The target is a DUF465 domain-containing protein from Acidobacteriota.

Target sequence: MPESANGPDSGFRPLDKHAMDMSTADPVRDELLRTSQQFRDLVNQHAEHEKRLSELQHLSFPSDEEQNEETVLKRQKLAIKDEIYAMMHHAQAGH

Starting nanobody, numbered sequentially rather than by an antibody scheme: QVQLVESGGGSVQAGGSLRLSCAASGYTSSIFAMAWFRQAPGKGDERVAVIYRRSGITNYADSVKGRFTISQDNAKNTVYLQMNSLKPEDTALYYCASLIPRRGELVVANWGQGTQVTVSS

Co-folded model of the target and the binder:
């Protein structure tokens, strides 16, 4: 199915208002990336945390400190993800 | 616990280029991201560019997009700011900073002393 390059109501799953859509085209996300330094910082922090988590998850014998770090990063990543969704939802509701 | 030392500032005519360096020492494993800030006379601080240490993701202020490039050499614990097409409006004291995340925000953990950049017309 062709993707829309324009409005938020074209072809996108309109009833999935809680799904995180970090990797697909989304006009609301694209607009926030262009206009909001706060949103860019959140998205980039999420990606930076994902990079460190990938490193930790590839360890064969993680130390206690590395296991604690992984747990903390998972919680921080989730909090960032929730904030990203809240901003997107607010921007979408305003249209 | 992290020391930051800038170099590369100076005077240049409009249209010219400069390359700033920021060498980090001390507990550099704690660095999450590095940034360049600038403060022009009579103005507040502006965050010019950010680079995330592990991902290499960059972000820029609109005022410098397309003209400035932040980069890093993690083996040397050094970040750079290549400044091209310089304008008199870029005249400022430039600071290197290390950033850490706090509650979804990026906050400065350590500042450098600053290096002056002066762009004459």
């Amino acid at each position: 199915m062709p993707e829309s390059a324009n409005g938020p109501d074209s072809g996108f799953r309109p009833l999935d208002k809680h799904a995180m859509d970090m990797s697909t085209a989304d006009p609301v996300r694209d607009e926030l990336l262009r206009t909001s330094q706060q949103f860019r910082d959140l998205v980039n922090q999420h990606a930076e945390h994902e990079k460190r988590l990938s490193e930790l998850q590839h360890l064969s014998f993680p130390s206690d400190e590395e296991q604690n770090e992984e747990t903390v990063l998972k919680r921080q990543k989730l909090a960032i993800k929730d904030e990203i969704y809240a901003m997107m939802h607010h921007a979408q509701a305003g249209h | 616990q992290v020391q930051l030392v800038e170099s590369g500032g100076g005077s240049v005519q409009a249209g010219g280029s400069l390359r700033l360096s920021c060498a980090a020492s001390g507990y550099t494993s704690s660095i999450f991201a590095m940034a360049w800030f600038r403060q022009a006379p009579g103005k507040g601080d502006e965050r010019v560019a950010v680079i995330y240490r592990r991902s290499g993701i960059t972000n820029y202020a609109d005022s410098v997009k397309g003209r400035f490039t932040i980069s890093q050499d993690n083996a040397k614990n050094t970040v750079y700011l290549q400044m091209n097409s310089l304008k008199p409006e870029d005249t400022a004291l430039y600071y290197c900073a290390s950033l850490i995340p706090r509650r979804g925000e990026l906050v400065v953990a350590n500042w450098g002393q600053g290096t002056q950049v002066t762009v004459s017309s």

All structures and binding effects here are model predictions, and experiments might show otherwise.

## Mutant 1

The binder swaps Ile57Val, Val107Glu and Ala109Asp give a mutant far inferior to the start by the score. In CDR2, Ile57 originally rests against target Asn44, while the two CDR3 positions make no lasting contact. The mutant cannot be placed reliably on the target, so the effects of shortening Ile57 and adding two negative charges remain unresolved.

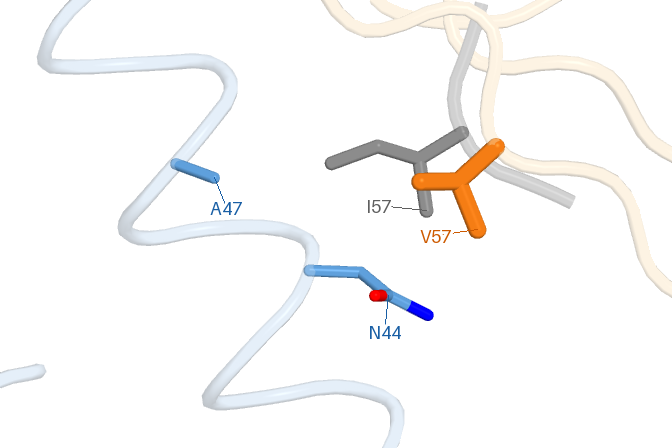
Ile57Val beside target Asn44 and Ala47, with the old side chain gray, the new one orange and target residues blue. Throughout, dashed lines are the polar contacts of just the one model drawn; a bond that most other predictions lack is treated as absent in the text.

## Mutant 2

With Phe32Tyr, Arg53Tyr and Leu106Lys, the score is far inferior. In the start, Phe32 of CDR1 lies against target Gln45, Glu48 and His49, binder Arg53 grazes that glutamate, and Leu106 of CDR3 meets the same glutamine. Added polarity may disturb this packing, but no dependable pose is available to show it.

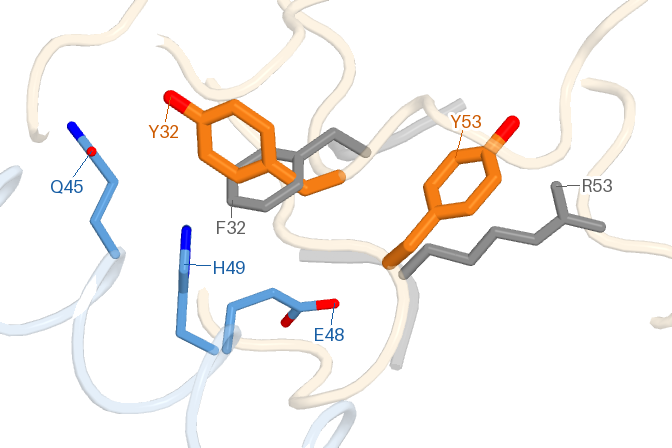
Phe32Tyr and Arg53Tyr with target Gln45, Glu48 and His49.

## Mutant 3

Pairing Arg53Thr with Gly104Arg proves much inferior by the score. Position 53 still only brushes target Glu48. Arg104 exchanges glycine's backbone hydrogen bond to target Gln45 for packing against target Ala79 and Glu83, with a salt bridge to the latter. A new charge pair thus does not guarantee a better design.

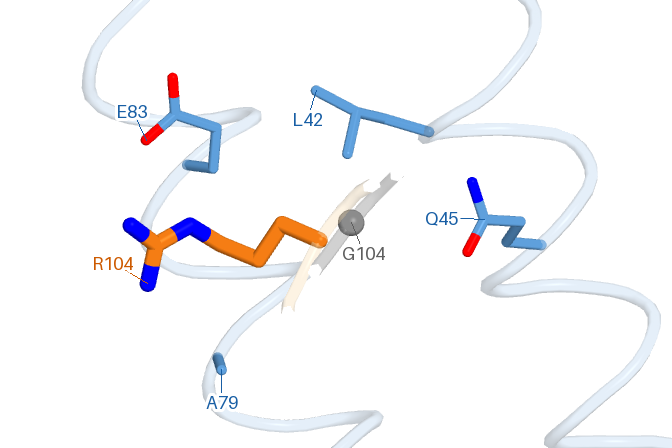
Gly104Arg among target Leu42, Gln45, Ala79 and Glu83.

## Mutant 4

Arg54Leu with Ile57Val is far inferior by the score. The binder's Arg54 lies along target Glu48, Lys51 and Arg52 and forms a salt bridge with Glu55, though it sits near the like charge of Arg52. Leucine cannot make that bridge, and valine offers target Asn44 less surface. Either could matter, but the new pose is uncertain.

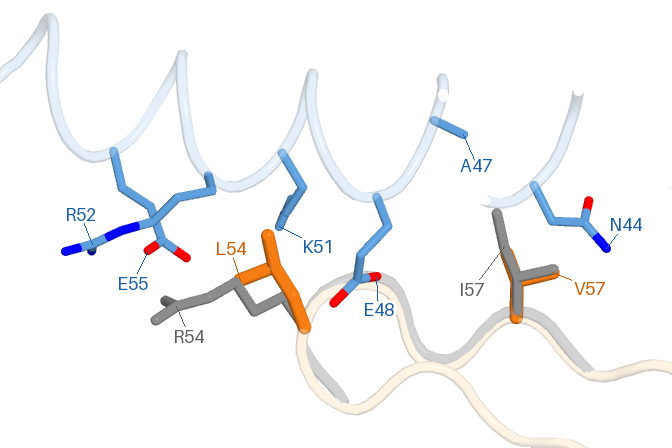
Arg54Leu and Ile57Val laid onto the earlier pose, near target Asn44, Glu48, Arg52 and Glu55.

## Mutant 5

Phe32Ser and Glu105Tyr together leave the binder greatly inferior by the score. Serine removes the ring that covers target Gln45, Glu48 and His49, whereas binder Glu105 has only a glancing contact to lose. The missing ring is a plausible cause, although the mutant's contacts cannot be established.

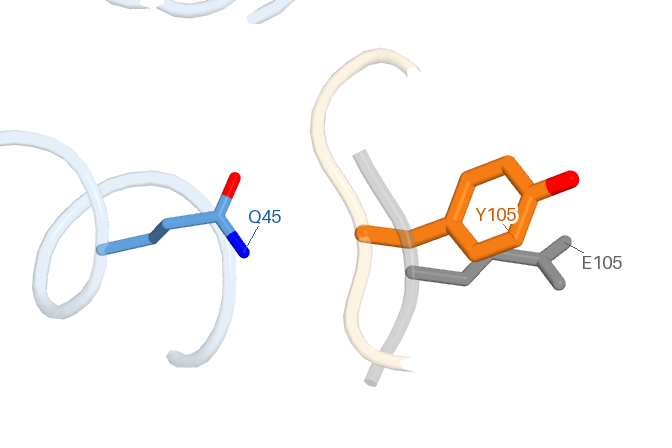
Glu105Tyr next to target Gln45.

## Mutant 6

Combining Phe32Thr and Tyr52His yields a far inferior score. Tyr52 in CDR2 normally sits against target Asn44, Gln45 and Glu48, sharing the last two with binder Phe32. No reliable pose emerges, perhaps because two smaller, polar side chains cover this helix poorly.

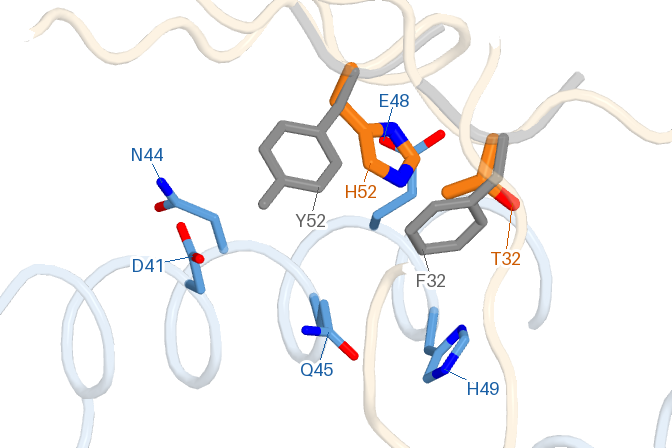
Tyr52His and Phe32Thr laid onto the earlier pose, with target Asn44, Gln45, Glu48 and His49.

## Mutant 7

The mutant carrying Ile31Thr, Arg54Lys and Ile100Pro is much inferior by the score, and its placement is unclear. Neither isoleucine steadily touches the target. Lysine keeps the positive charge but may pair differently with target Glu55, and proline could reshape CDR3.

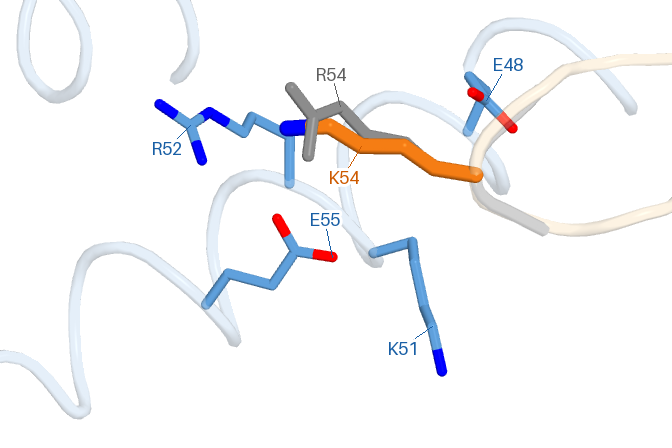
Arg54Lys laid onto the earlier pose, facing target Glu48, Lys51, Arg52 and Glu55.

## Mutant 8

Asn59Gly plus Leu106Gly comes out far inferior by the score. Position 59 loses its hydrogen bond to target Arg40, and position 106 now hardly reaches target Gln45. Binder Arg47 also stops packing against target Gln37, and binder Gly104 loses its backbone bond to target Gln45. The removed side chains may therefore support contacts beyond their own.

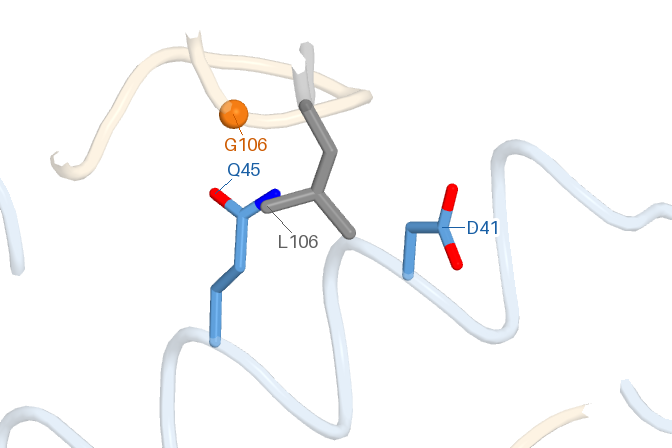
Leu106Gly with target Asp41 and Gln45.

## Mutant 9

After Ser55Thr and Asn59Ser, the score is far inferior. The original CDR2 residues hydrogen-bond to target Glu48 and Arg40, respectively. Both replacements can form hydrogen bonds, but threonine's extra methyl and serine's shorter reach may spoil the geometry. The pose is too uncertain to confirm this.

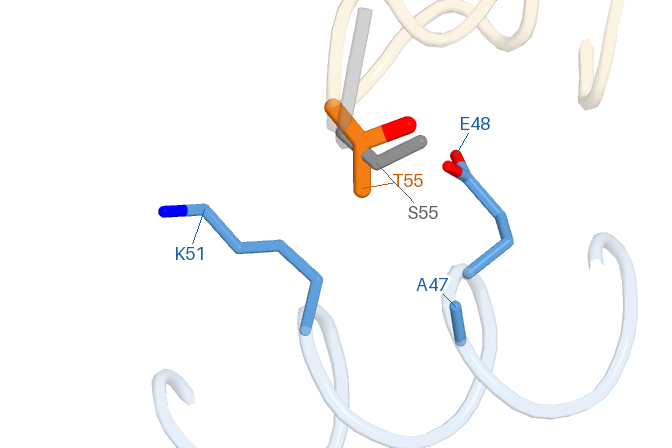
Ser55Thr laid onto the earlier pose, near target Ala47, Glu48 and Lys51.

## Mutant 10

Arg53Gly and Leu106Val make a design that is greatly inferior by the score and has no trustworthy pose. Binder Arg53 scarcely meets the target, but glycine could loosen CDR2. Valine, being shorter than leucine, may fall short of target Gln45.

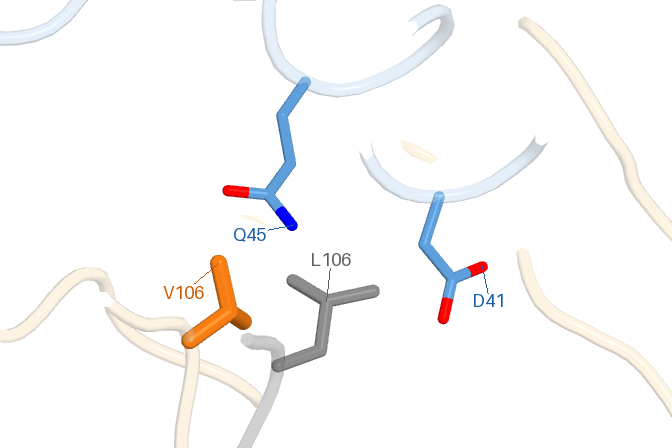
Leu106Val laid onto the earlier pose, beside target Asp41 and Gln45.

## Mutant 11

By the score, Glu105Asp with Val107Glu is inferior. The binder adopts a different pose, in which position 105 trades a faint contact with target Gln45 for packing and a hydrogen bond at target Ser36. Position 107 still has no steady partner. These local contacts do not explain the decline.

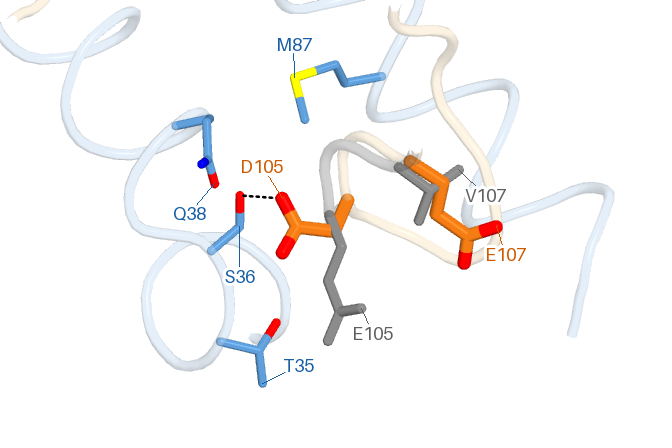
Glu105Asp and Val107Glu near target Thr35, Ser36, Gln38 and Met87, with the old binder laid onto the new pose.

## Mutant 12

Phe32His with Leu106Arg is far inferior by the score, so the unchanged start remains the best design so far. Both swaps replace hydrophobic groups lying against target Gln45 with polar or charged ones. That patch may prefer nonpolar cover, though the mutant cannot be positioned with confidence.

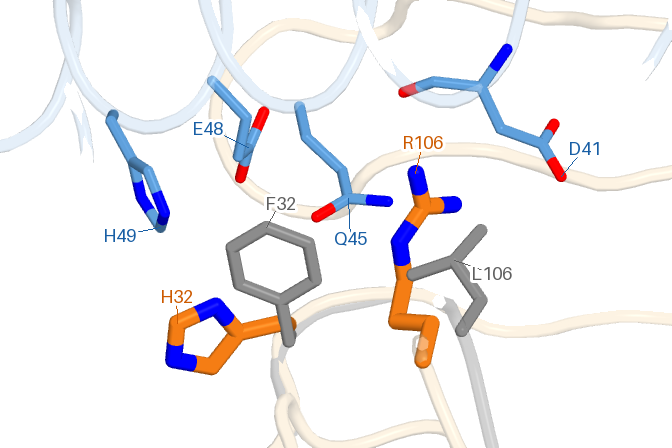
Leu106Arg and Phe32His laid onto the earlier pose, with target Asp41, Gln45, Glu48 and His49.

## Mutant 13

Arg54Tyr with Leu106Phe is superior by the score and becomes the best design so far. Tyr54 keeps the backbone hydrogen bond to target Glu48 and the packing along Glu48, Lys51 and Arg52. It gives up the salt bridge to target Glu55 but removes the like charge beside Arg52. Phe106 extends leucine's contact with target Gln45 to include Glu48 and His49.

Meanwhile, binder Phe32 leaves target Gln45 and His49 for Arg52 and Leu73. Binder Arg53 gains a backbone bond to target Glu48, and framework Arg47 loses its packing with target Gln37. Flat rings probably suit the carbon stems of the target's long polar side chains, but neither swap can be credited alone. Both are carried forward.

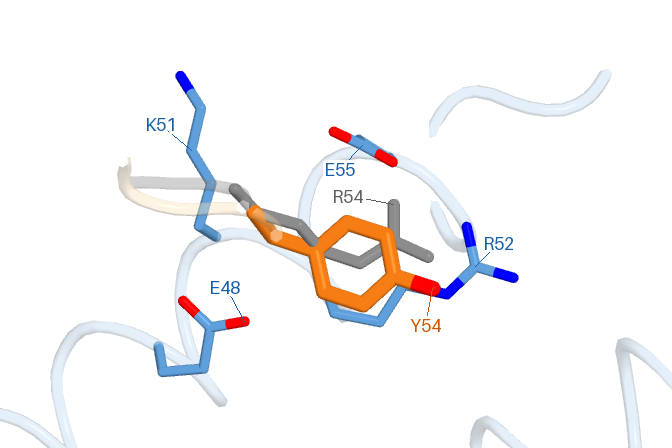
Arg54Tyr with target Glu48, Lys51, Arg52 and Glu55.

## Mutant 14

Tyr54Gly, Ile57Val and Phe106Leu give a score far inferior to that of the best design so far. Gly54 retains the backbone bond but none of the packing, Val57 still meets target Asn44, and Leu106 lies against target Asp41 and Gln45. The pose shifts, binder Phe32 returns to its starting partners, and binder Arg53 loses its backbone bond. This suggests that one or both of the removed rings sustain the newer arrangement.

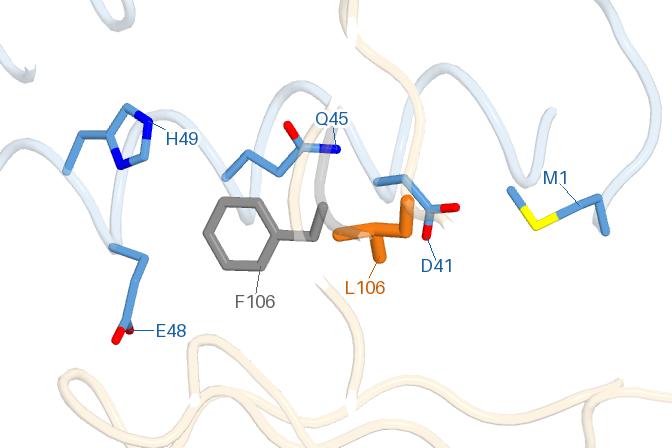
Phe106Leu with target Asp41, Gln45, Glu48 and His49.

## Mutant 15

Introducing Tyr54Arg and Phe106Met makes the design much inferior by the score. Arg54 regains the bridge to target Glu55, along with the like charge near target Arg52. Met106 touches target Asp41 and Gln45 but misses Glu48 and His49, and binder Phe32 again leaves target Leu73 as the pose shifts. The restored bridge apparently cannot make up for the two rings.

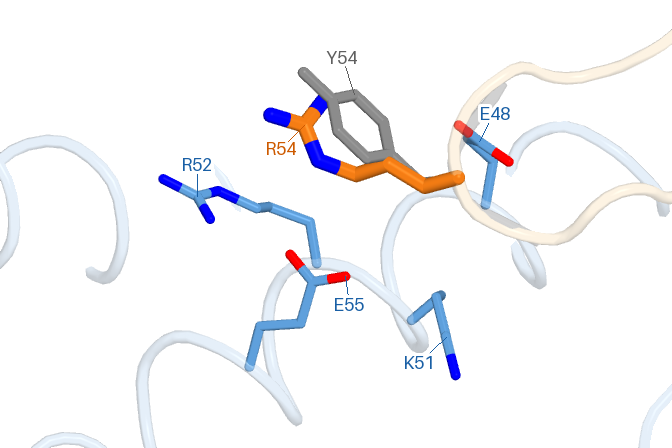
Tyr54Arg near target Glu48, Lys51, Arg52 and Glu55, with the old binder laid onto the new pose.

## Mutant 16

For Tyr52His with Phe106Gln, the score is far inferior. The two original rings jointly cover target Asn44, Gln45, Glu48 and His49. Smaller, more polar replacements probably provide less packing, although no credible pose reveals their contacts.

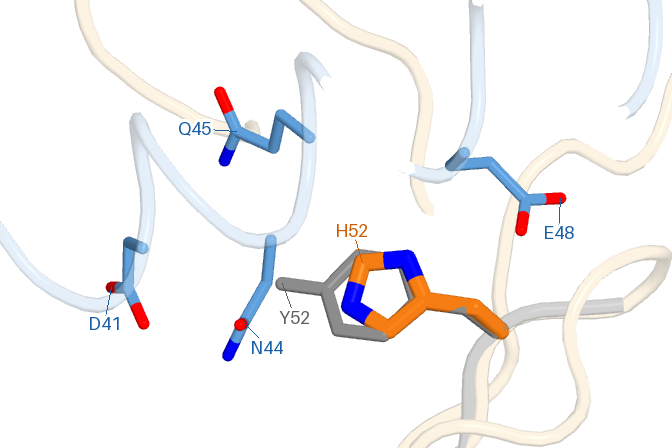
Tyr52His laid onto the earlier pose, beside target Asp41, Asn44, Gln45 and Glu48.

## Mutant 17

Phe32Leu, Tyr54Met and Asn59Phe are together greatly inferior by the score. The first two remove rings that contact target Glu48 and Arg52. The third removes an amide at a position that, in the best design so far, hydrogen-bonds to target Gln37. With the pose unresolved, no single loss can be blamed.

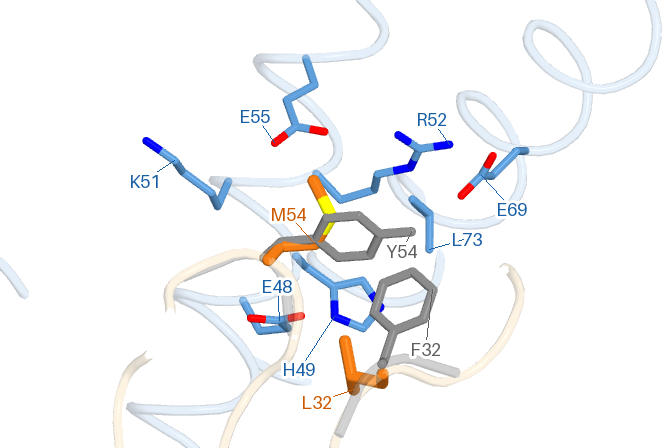
Tyr54Met and Phe32Leu laid onto the earlier pose, with target Glu48, Lys51, Arg52 and Leu73.

## Mutant 18

Phe32Tyr, Arg102Met and Gly104Ser produce a mutant superior by the score, and all three are kept. Tyr32 stays against target Arg52 and Leu73, no longer packs against Glu48, and adds a hydrogen bond to Glu69, a natural partner for a hydroxyl. Ser104 settles against target Ala79 and Ile80, which glycine only skims. Met102, like the arginine it replaces, just brushes target Gln76.

The new contacts plausibly explain the gain, but no swap is isolated. Phe32Tyr also appears in the far inferior mutant 2, so its value may depend on the surrounding residues.

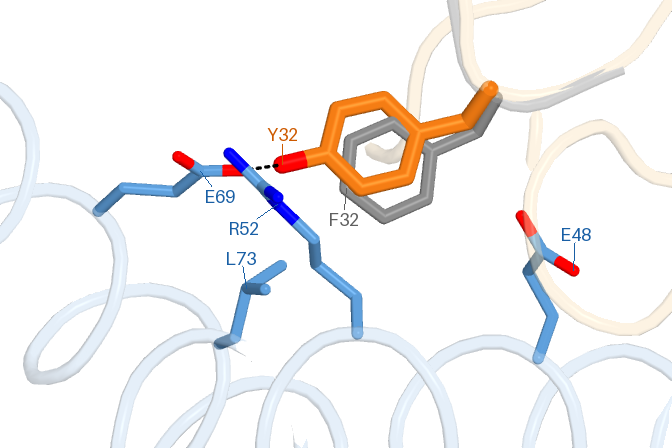
Phe32Tyr with target Glu48, Arg52, Glu69 and Leu73.

## What the predictions favor

The best design overall is mutant 18, which carries Phe32Tyr, Arg54Tyr, Arg102Met, Gly104Ser and Leu106Phe. It is superior to the start by the score, and its interface is predicted with confidence.

Final sequence: QVQLVESGGGSVQAGGSLRLSCAASGYTSSIYAMAWFRQAPGKGDERVAVIYRYSGITNYADSVKGRFTISQDNAKNTVYLQMNSLKPEDTALYYCASLIPMRSEFVVANWGQGTQVTVSS

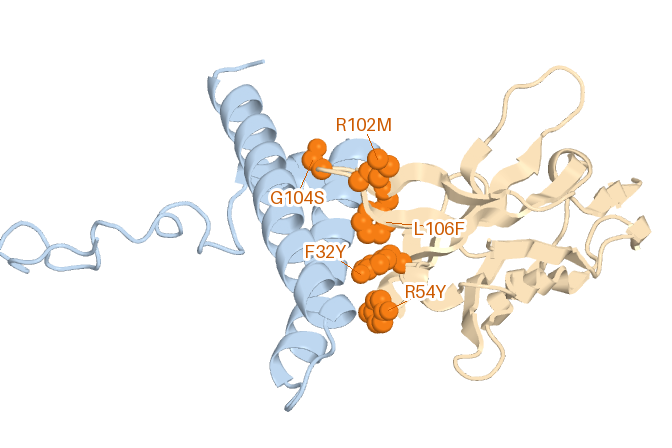
The final complex, with the target pale blue, the binder pale orange and side chains that differ from the start as orange spheres.

The predictions favor aromatic cover over this polar, helical surface. Binder Tyr52, Tyr54 and Phe106 span the target helix from Asn44 to Arg52, while binder Tyr32 reaches target Glu69 and Leu73. Target Glu48 is the hub, hydrogen-bonding with binder residues 53 to 55, including the small hydroxyl side chain of Ser55.

Around this core, the favored binder has Arg47 paired with target Asp41, Asn59 bonded to target Gln37, nonpolar Ile57 against target Asn44, Pro101 against target His49 and Gln76, and a compact Ser104 against target Ala79 and Ile80.

The predictions disfavor combinations that shrink the rings at binder positions 32, 52, 54 and 106, put charge at 106, or strip contacting side chains to glycine. Gaining a salt bridge does not rescue either mutant that does so. Because every mutant combines swaps, these single-position preferences remain inferences.